Student: What chemical problem does this site pose? The target is an FeS cluster biogenesis domain-containing protein from Bacillaceae, and the starting design is a 78-residue minibinder.

Target: MKLRITEEAKQQLEQIQDPERPLIRLFYDTEGCGCGVNGLPTIRLEKEERPTDRKVENEDYSVIIDDQQATFFKKDMKLDFMRGTFRLSSPDGILNPIIPIKDVKEGATV

Starting binder: GLVFTYELLEDNFEYLYSNLGPQFNIKYGGLRFRTRLVRENGRPVVVFILLNPDVEEEAARENAEEILDLLVEAAEER

A model of the two together, with the target as the first chain:
Amino acid sequence: MKLRITEEAKQQLEQIQDPERPLIRLFYDTEGCGCGVNGLPTIRLEKEERPTDRKVENEDYSVIIDDQQATFFKKDMKLDFMRGTFRLSSPDGILNPIIPIKDVKEGATV
Amino acid sequence: GLVFTYELLEDNFEYLYSNLGPQFNIKYGGLRFRTRLVRENGRPVVVFILLNPDVEEEAARENAEEILDLLVEAAEER
Repeated sequence: MKLRITEEAKQQLEQIQDPERPLIRLFYDTEGCGCGVNGLPTIRLEKEERPTDRKVENEDYSVIIDDQQATFFKKDMKLDFMRGTFRLSSPDGILNPIIPIKDVKEGATV
Repeated sequence: GLVFTYELLEDNFEYLYSNLGPQFNIKYGGLRFRTRLVRENGRPVVVFILLNPDVEEEAARENAEEILDLLVEAAEER
């Protein structure tokens, strides 16, 4: 499982980086929906790994995902940044076209 | 809930449909929308269905319009 992070996304991640939350977590956000099939693939900055996490390959960042949530993602993914928001995609399609910076900094939902 | 519908250019509709599918969720501005790509009388449209309760219509519309702009730009930059 691999995440490519573009230069645009790296620049934005460095502007919001937090020494207390050095990890990037991929996660499937189901908050506010009554059903697991209506989840939202997304990312957030996170403090520490959990025993159920696996590593996601990236040369520049420590990227993690919960092993049970990996099924909602793809083997090869790209994180990009455009017009003030992040985009998560794969060769098979777009996983999340719009990830607000605030959601990356503060987690899934306010 | 509130529903907002916008017509898309054919090429943008086809790109988004191929890459996101006919239905997907978007979270933006603290609001969550169920988003549908459909043809209404042959016209390609995107439909934003607000999932949050008790949201003022104009605030929700502003978020839907920003989402629309972001989706269209993504399709045009492909």

Tutor: Much of the site is loop, where nonpolar side chains mix with charged groups and exposed backbone. A binder must cover that surface while compensating any polar groups it strips of water. All structures and binding outcomes here are computational estimates, and none has been measured. Each mutant is compared with the parent sequence, the best design so far, and residues are the binder's unless assigned to the target.

Student: R32, on strand 3, forms a salt bridge with target D29 and a hydrogen bond to the backbone of target E31. L71, on helix 2, rests against target P97 and I98. Is R32N+L71E an improvement or a regression?

Tutor: A large predicted regression, so the parent sequence stays. The mutant cannot be placed reliably on the target. Asparagine lacks arginine's charge and reach, and glutamate brings charge to a nonpolar patch, so either could be responsible.

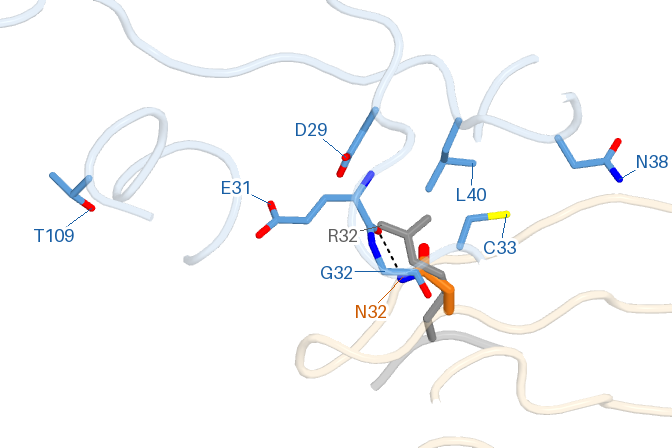
R32N, with the old side chain gray, the new one orange, and target residues including D29 and E31 blue. Only one of the repeated predictions is pictured each time, with dashes for its possible hydrogen bonds; the text goes by what most predictions agree on, which may be fewer bonds.

Student: On helix 1, Y15 grazes target R87 and I94, while N19 lies against target I94 and shares a backbone-to-backbone hydrogen bond with it. In what direction, if any, would Y15L+N19Y move binding?

Tutor: Downward, in the prediction, so neither is kept. Y19 retains both interactions, but L15 has no lasting target contact. Losing the ring at 15 or adding bulk at 19 might explain it.

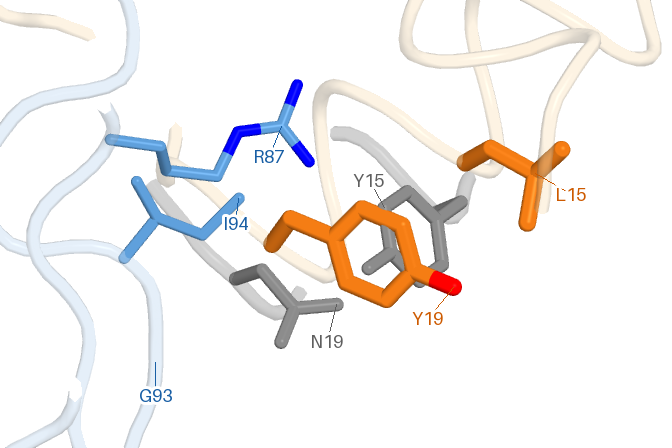
Y15L+N19Y beside target R87, G93 and I94.

Student: What is your verdict on N19Q, at that same contact with target I94: a help, a hindrance, or neither?

Tutor: A help to predicted binding, and it enters the parent sequence. Q19 has the same backbone bond and packing partner, so the contacts don't explain the gain. The extra methylene may simply fit better.

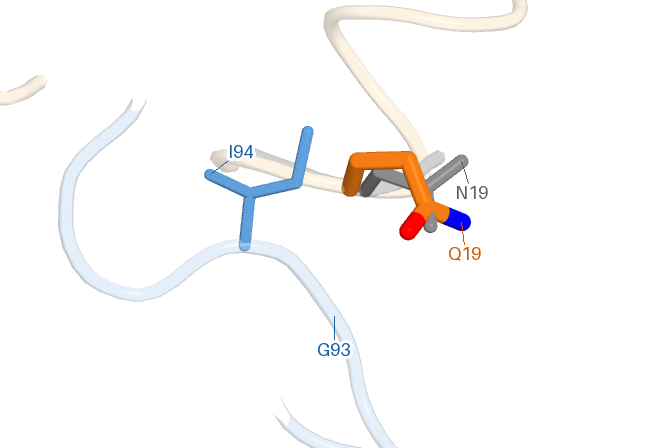
N19Q beside target G93 and I94.

Student: Y15 now only brushes target I94, and L71 still covers target P97 and I98. Is Y15E+L71I likely to be harmful?

Tutor: Yes, it is predicted to be very harmful, and both are dropped. E15 makes no steady contact, and I71 reaches target I98 but loses P97. Isoleucine branches closer to the backbone than leucine and may fill this space poorly, though Y15E could contribute too.

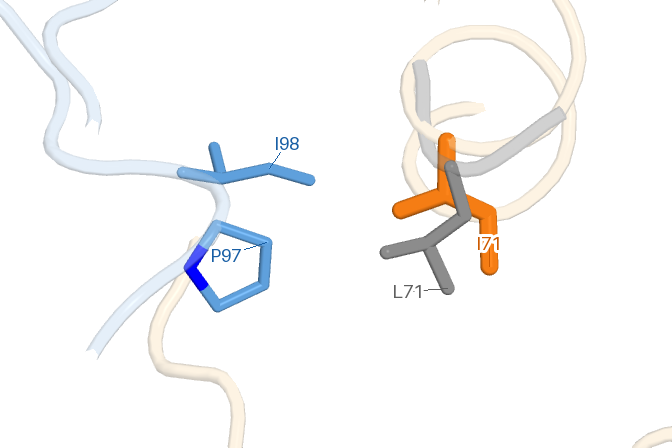
L71I beside target P97 and I98.

Student: On helix 2, A59 has no regular target partner, while E73 lies against target R83 and forms a salt bridge with it. Does A59E+E73A tighten or loosen the modelled complex?

Tutor: It tightens the modelled complex, and both mutations carry forward. A73 still touches target R83, without the salt bridge, and E59 gains no partner. Exposed salt bridges often contribute little because water competes for the charges, and alanine favors helices. That is plausible here, but neither mutation can be credited separately.

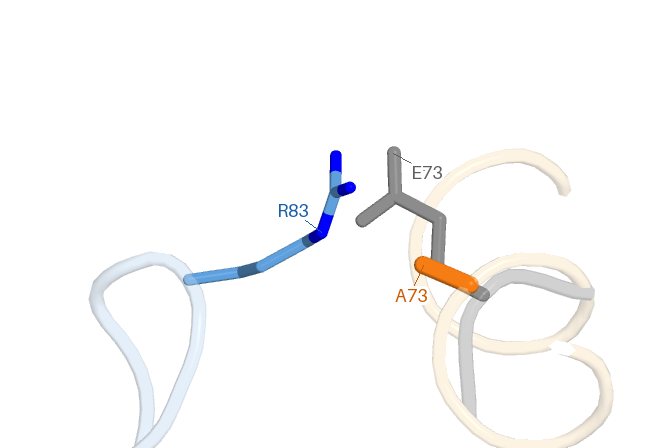
E73A beside target R83.

Student: L20, on helix 1, nestles against target I94 and P97, and Y28, on strand 2, against target I98. Does L20M+Y28Q improve on the parent sequence or regress?

Tutor: It regresses sharply in the prediction and is set aside. M20 keeps its partners, but Q28 only skims target I98 and P100. Elsewhere, I26, K27 and R32 lose their packing with target P97, D103 and E31, respectively, while L70 meets target T85 and A74's backbone bonds to target R87. Losing the aromatic ring may unsettle the strands' fit, although methionine could share the blame.

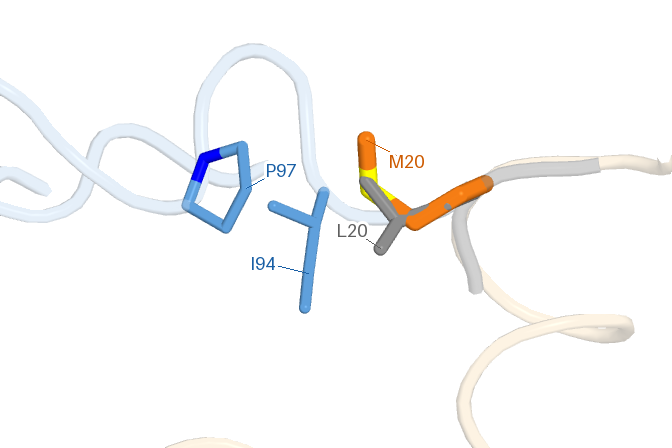
L20M beside target I94 and P97.

Student: K27, on strand 2, forms a salt bridge with target D29 and touches target D103. Which way would K27R move binding?

Tutor: Predicted binding stays put, so lysine remains. R27 keeps those contacts and adds a salt bridge with target D103. The cost of shedding water may cancel the added attraction.

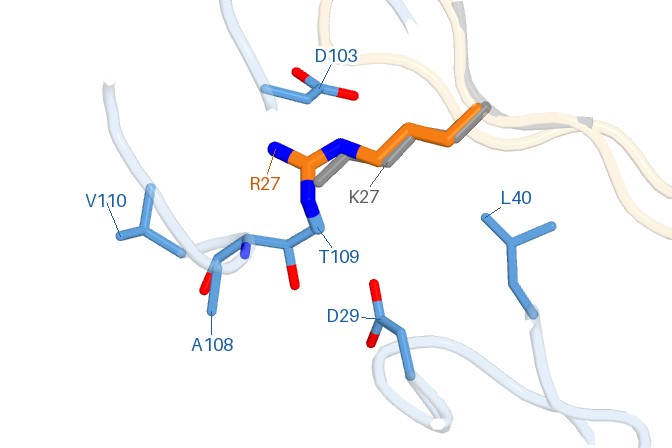
K27R with target residues including D29, L40 and D103.

Student: N25, also on strand 2, hydrogen-bonds to the backbone of target N38. Is N25Q a help or a hindrance?

Tutor: Neither, really, by the prediction, and N25 stays. Q25 makes the same bond, while R32 loses contact with target G32. Either amide length seems able to serve.

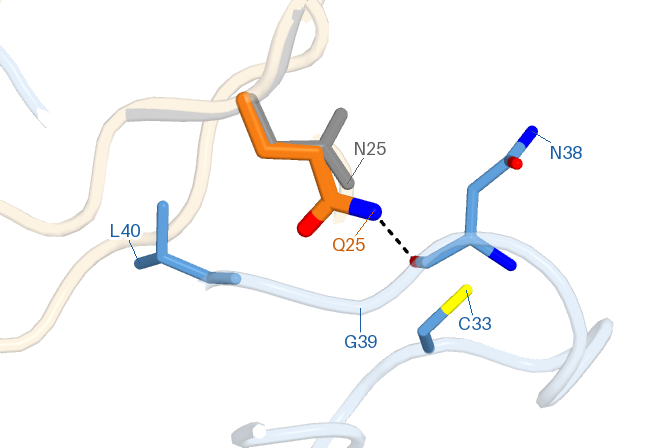
N25Q beside target C33, N38, G39 and L40.

Student: K27 faces target D29 and D103, and I67, on helix 2, leans on target I98. Would K27Y+I67M harm binding?

Tutor: Yes, severe harm is predicted, so the parent sequence stands. The binder adopts a different pose, with Y27 against target K74, D92, G93 and L95 and its backbone bonded to that of target I94. M67 has no persistent contact. Losing either the charge or the isoleucine's fit may undermine the original arrangement.

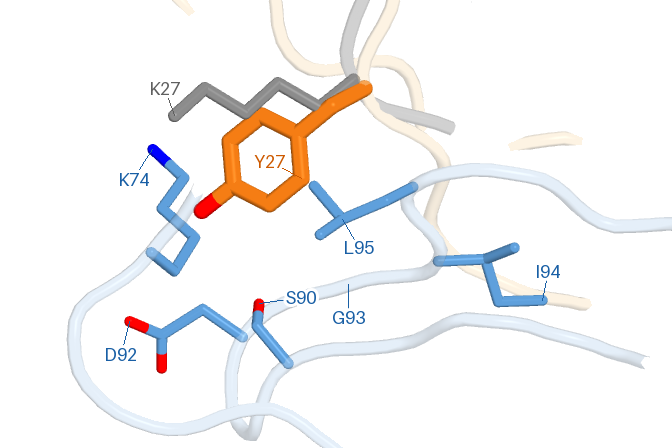
K27Y, with the parent binder overlaid on the mutant's pose, near target residues including K74, D92, G93, I94 and L95.

Student: A74, on helix 2, only just reaches target R87. Does A74I tighten or loosen the complex?

Tutor: It tightens the computed complex and joins the parent sequence. I74 presses against target R87 and P97. The larger side chain probably fills space that alanine leaves open, and arginine's hydrocarbon stem can offer a packing surface, as proline's ring does.

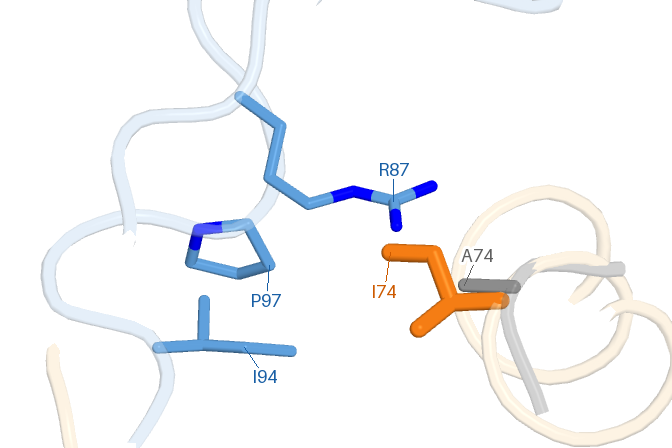
A74I beside target R87, I94 and P97.

Student: Q19 has its backbone bond and packing with target I94, and F24, on strand 2, lightly touches target P97. Is Q19G+F24Y an improvement or a regression?

Tutor: A large regression in predicted binding, so neither carries forward. G19 keeps the backbone bond but loses the packing, while Y24 still just grazes target P97. Glycine removes the side chain and tends to destabilize helices, making it the likelier cause, though the new hydroxyl at 24 cannot be excluded.

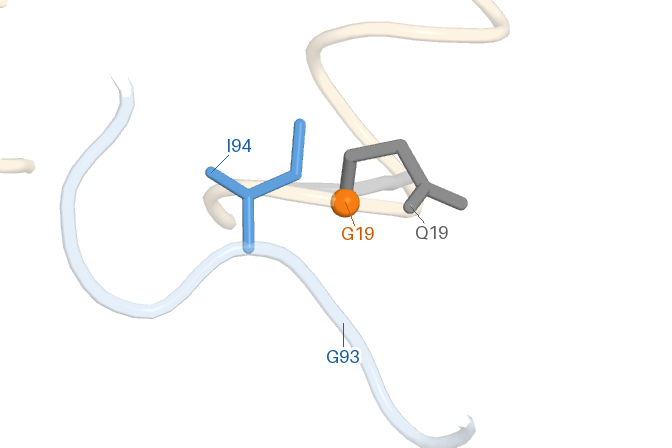
Q19G beside target G93 and I94.

Student: E77, on helix 2, forms a salt bridge with target R83. In what direction would E77K move binding?

Tutor: No direction, as modelled, and E77 is retained. K77 gives up the bridge and lies against target M82. Either that contact compensates or the bridge is worth little.

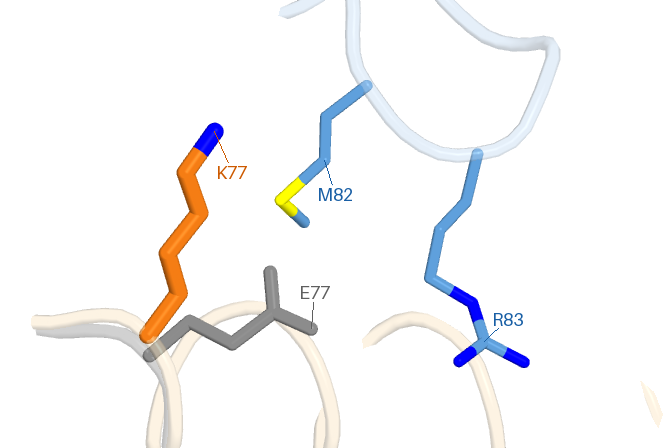
E77K beside target M82 and R83.

Student: In the current parent sequence, K27 touches target D103, and R34, on strand 3, has no consistent target contact. What is your verdict on K27R+R34H?

Tutor: Neither help nor hindrance is predicted, so neither is adopted. R27 forms a salt bridge with target D29 and meets target A108, hydrogen-bonding to its backbone. H34 stays unengaged. The added polar contacts apparently bring little net benefit.

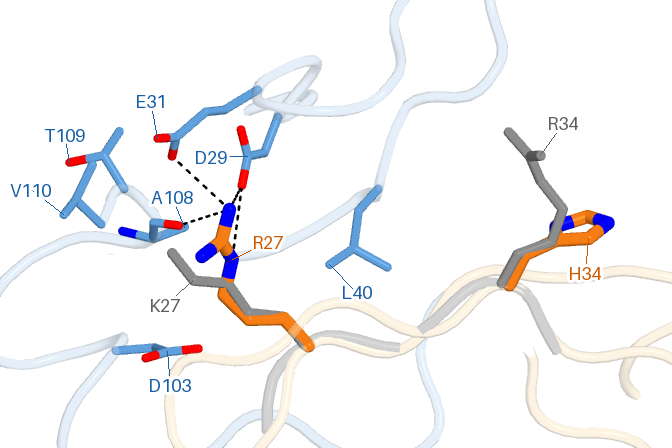
K27R+R34H with target residues including D29, D103 and A108.

Student: Is K27N, which removes the charge beside target D103, likely to be harmful?

Tutor: No, it is expected to be neutral, and K27 stays. N27 touches target L40 instead. Positive charge therefore seems dispensable here, which makes charge loss alone a weak explanation for K27Y+I67M.

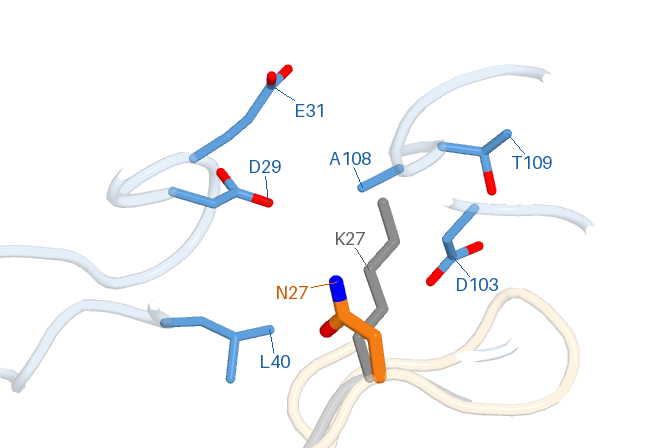
K27N with target residues including D29, L40 and D103.

Student: R43, on strand 4, makes no sustained contact with the target. Does R43K tighten or loosen the complex?

Tutor: Neither; modelled binding is about the same, and the parent sequence is unchanged. K43 also lacks a partner, so this conservative swap probably goes unfelt at the interface.

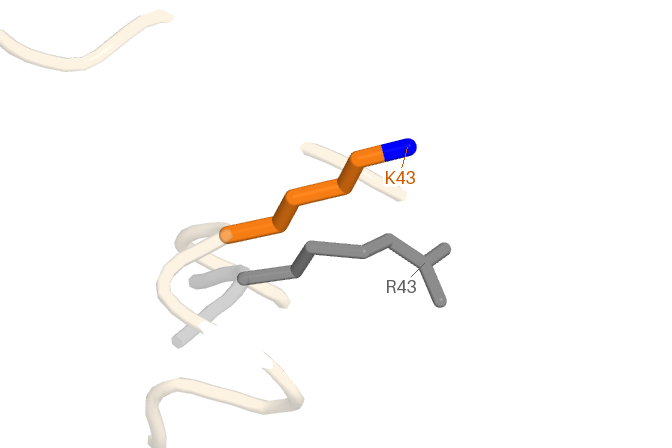
R43K, with no target residue near enough to draw.

Student: With K27 resting against target D103 and I74 now present, is K27R alone an improvement or a regression?

Tutor: Neither; it is predicted to perform on par, so lysine stays. R27 forms salt bridges with target D29 and D103, touches target A108 and bonds to its backbone. Again, the price of desolvating and ordering a flexible side chain may offset the new contacts.

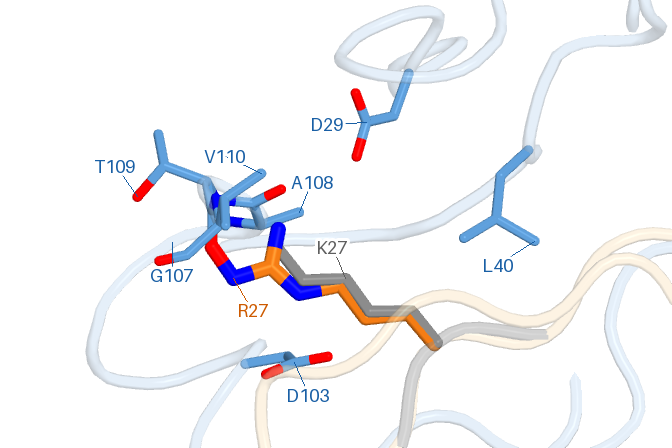
K27R with target residues including D29, D103 and A108.

Student: E14, on helix 1, and D54, in a loop, both lack steady target contacts. Where would E14R+D54G move binding?

Tutor: Nowhere appreciable in the prediction, and neither is kept. R14 and G54 remain uninvolved, suggesting that making the binder more positive at these positions matters little.

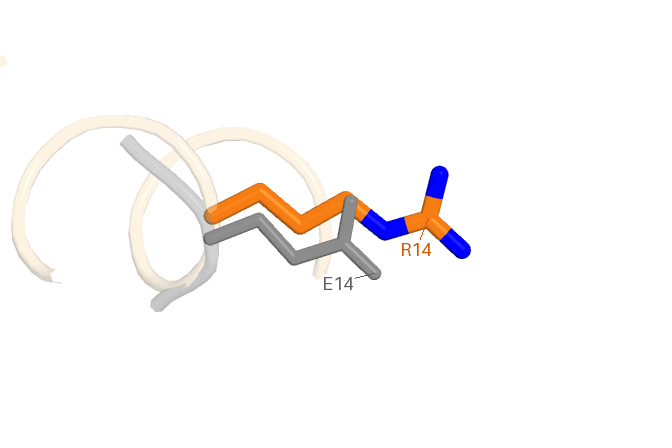
E14R, with no target residue near enough to draw.

Student: I74 sits against target R87 and P97. Is I74F a help, a hindrance, or neither?

Tutor: A hindrance to predicted binding, so isoleucine stays. F74 keeps target R87 but trades target P97 for I94. Since alanine also misses that proline and also trails isoleucine, a shape that reaches it seems more useful than sheer size.

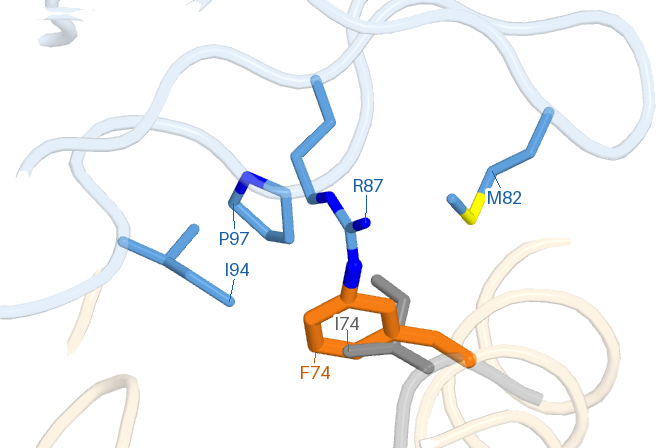
I74F beside target M82, R87, I94 and P97.

Student: Which design comes out best overall?

Tutor: The one carrying N19Q+A59E+E73A+A74I. Its predicted binding is far better than the starting design's, and its interface is modelled with confidence.

Its sequence: GLVFTYELLEDNFEYLYSQLGPQFNIKYGGLRFRTRLVRENGRPVVVFILLNPDVEEEEARENAEEILDLLVAIAEER

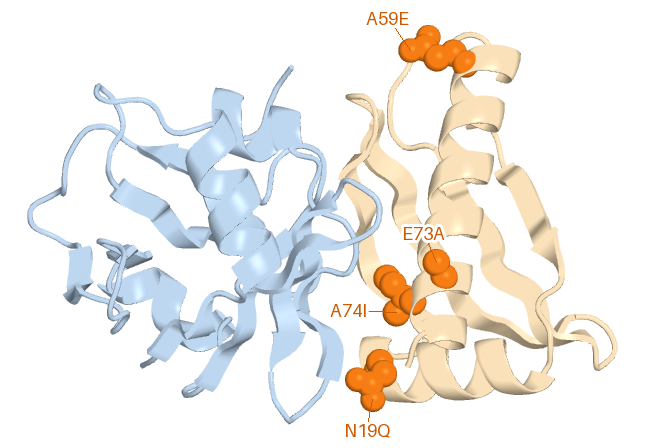
The whole final complex, with the target pale blue, the binder pale orange, and the side chains of N19Q+A59E+E73A+A74I as orange spheres.

Student: So what does this target want from a binder?

Tutor: The predictions favor closely fitted, mostly nonpolar cover over target I94, P97 and I98, supplied by L20, I26, Y28, I67, L70, L71 and I74. The clearest evidence, from single mutations, supports isoleucine at 74, spanning target R87 and P97, and glutamine at 19, lying against target I94 alongside their backbone bond.

Around that core, an amide at 25 bonds to the backbone of target N38, and R32 ends up paired with target E31. Alanine suffices at 73, position 27 accepts lysine, arginine or asparagine, and 77 accepts either charge. Extra salt bridges at 27 bring no predicted gain.

The predictions disfavor alanine or phenylalanine at 74. They also warn against glutamate or isoleucine at 71, glycine at 19, and replacing Y15, L20, Y28, R32 or I67, although those warnings come from paired mutations. Every large predicted loss includes a change to a residue covering target I94, P97 or I98, so that fit is the first thing to preserve.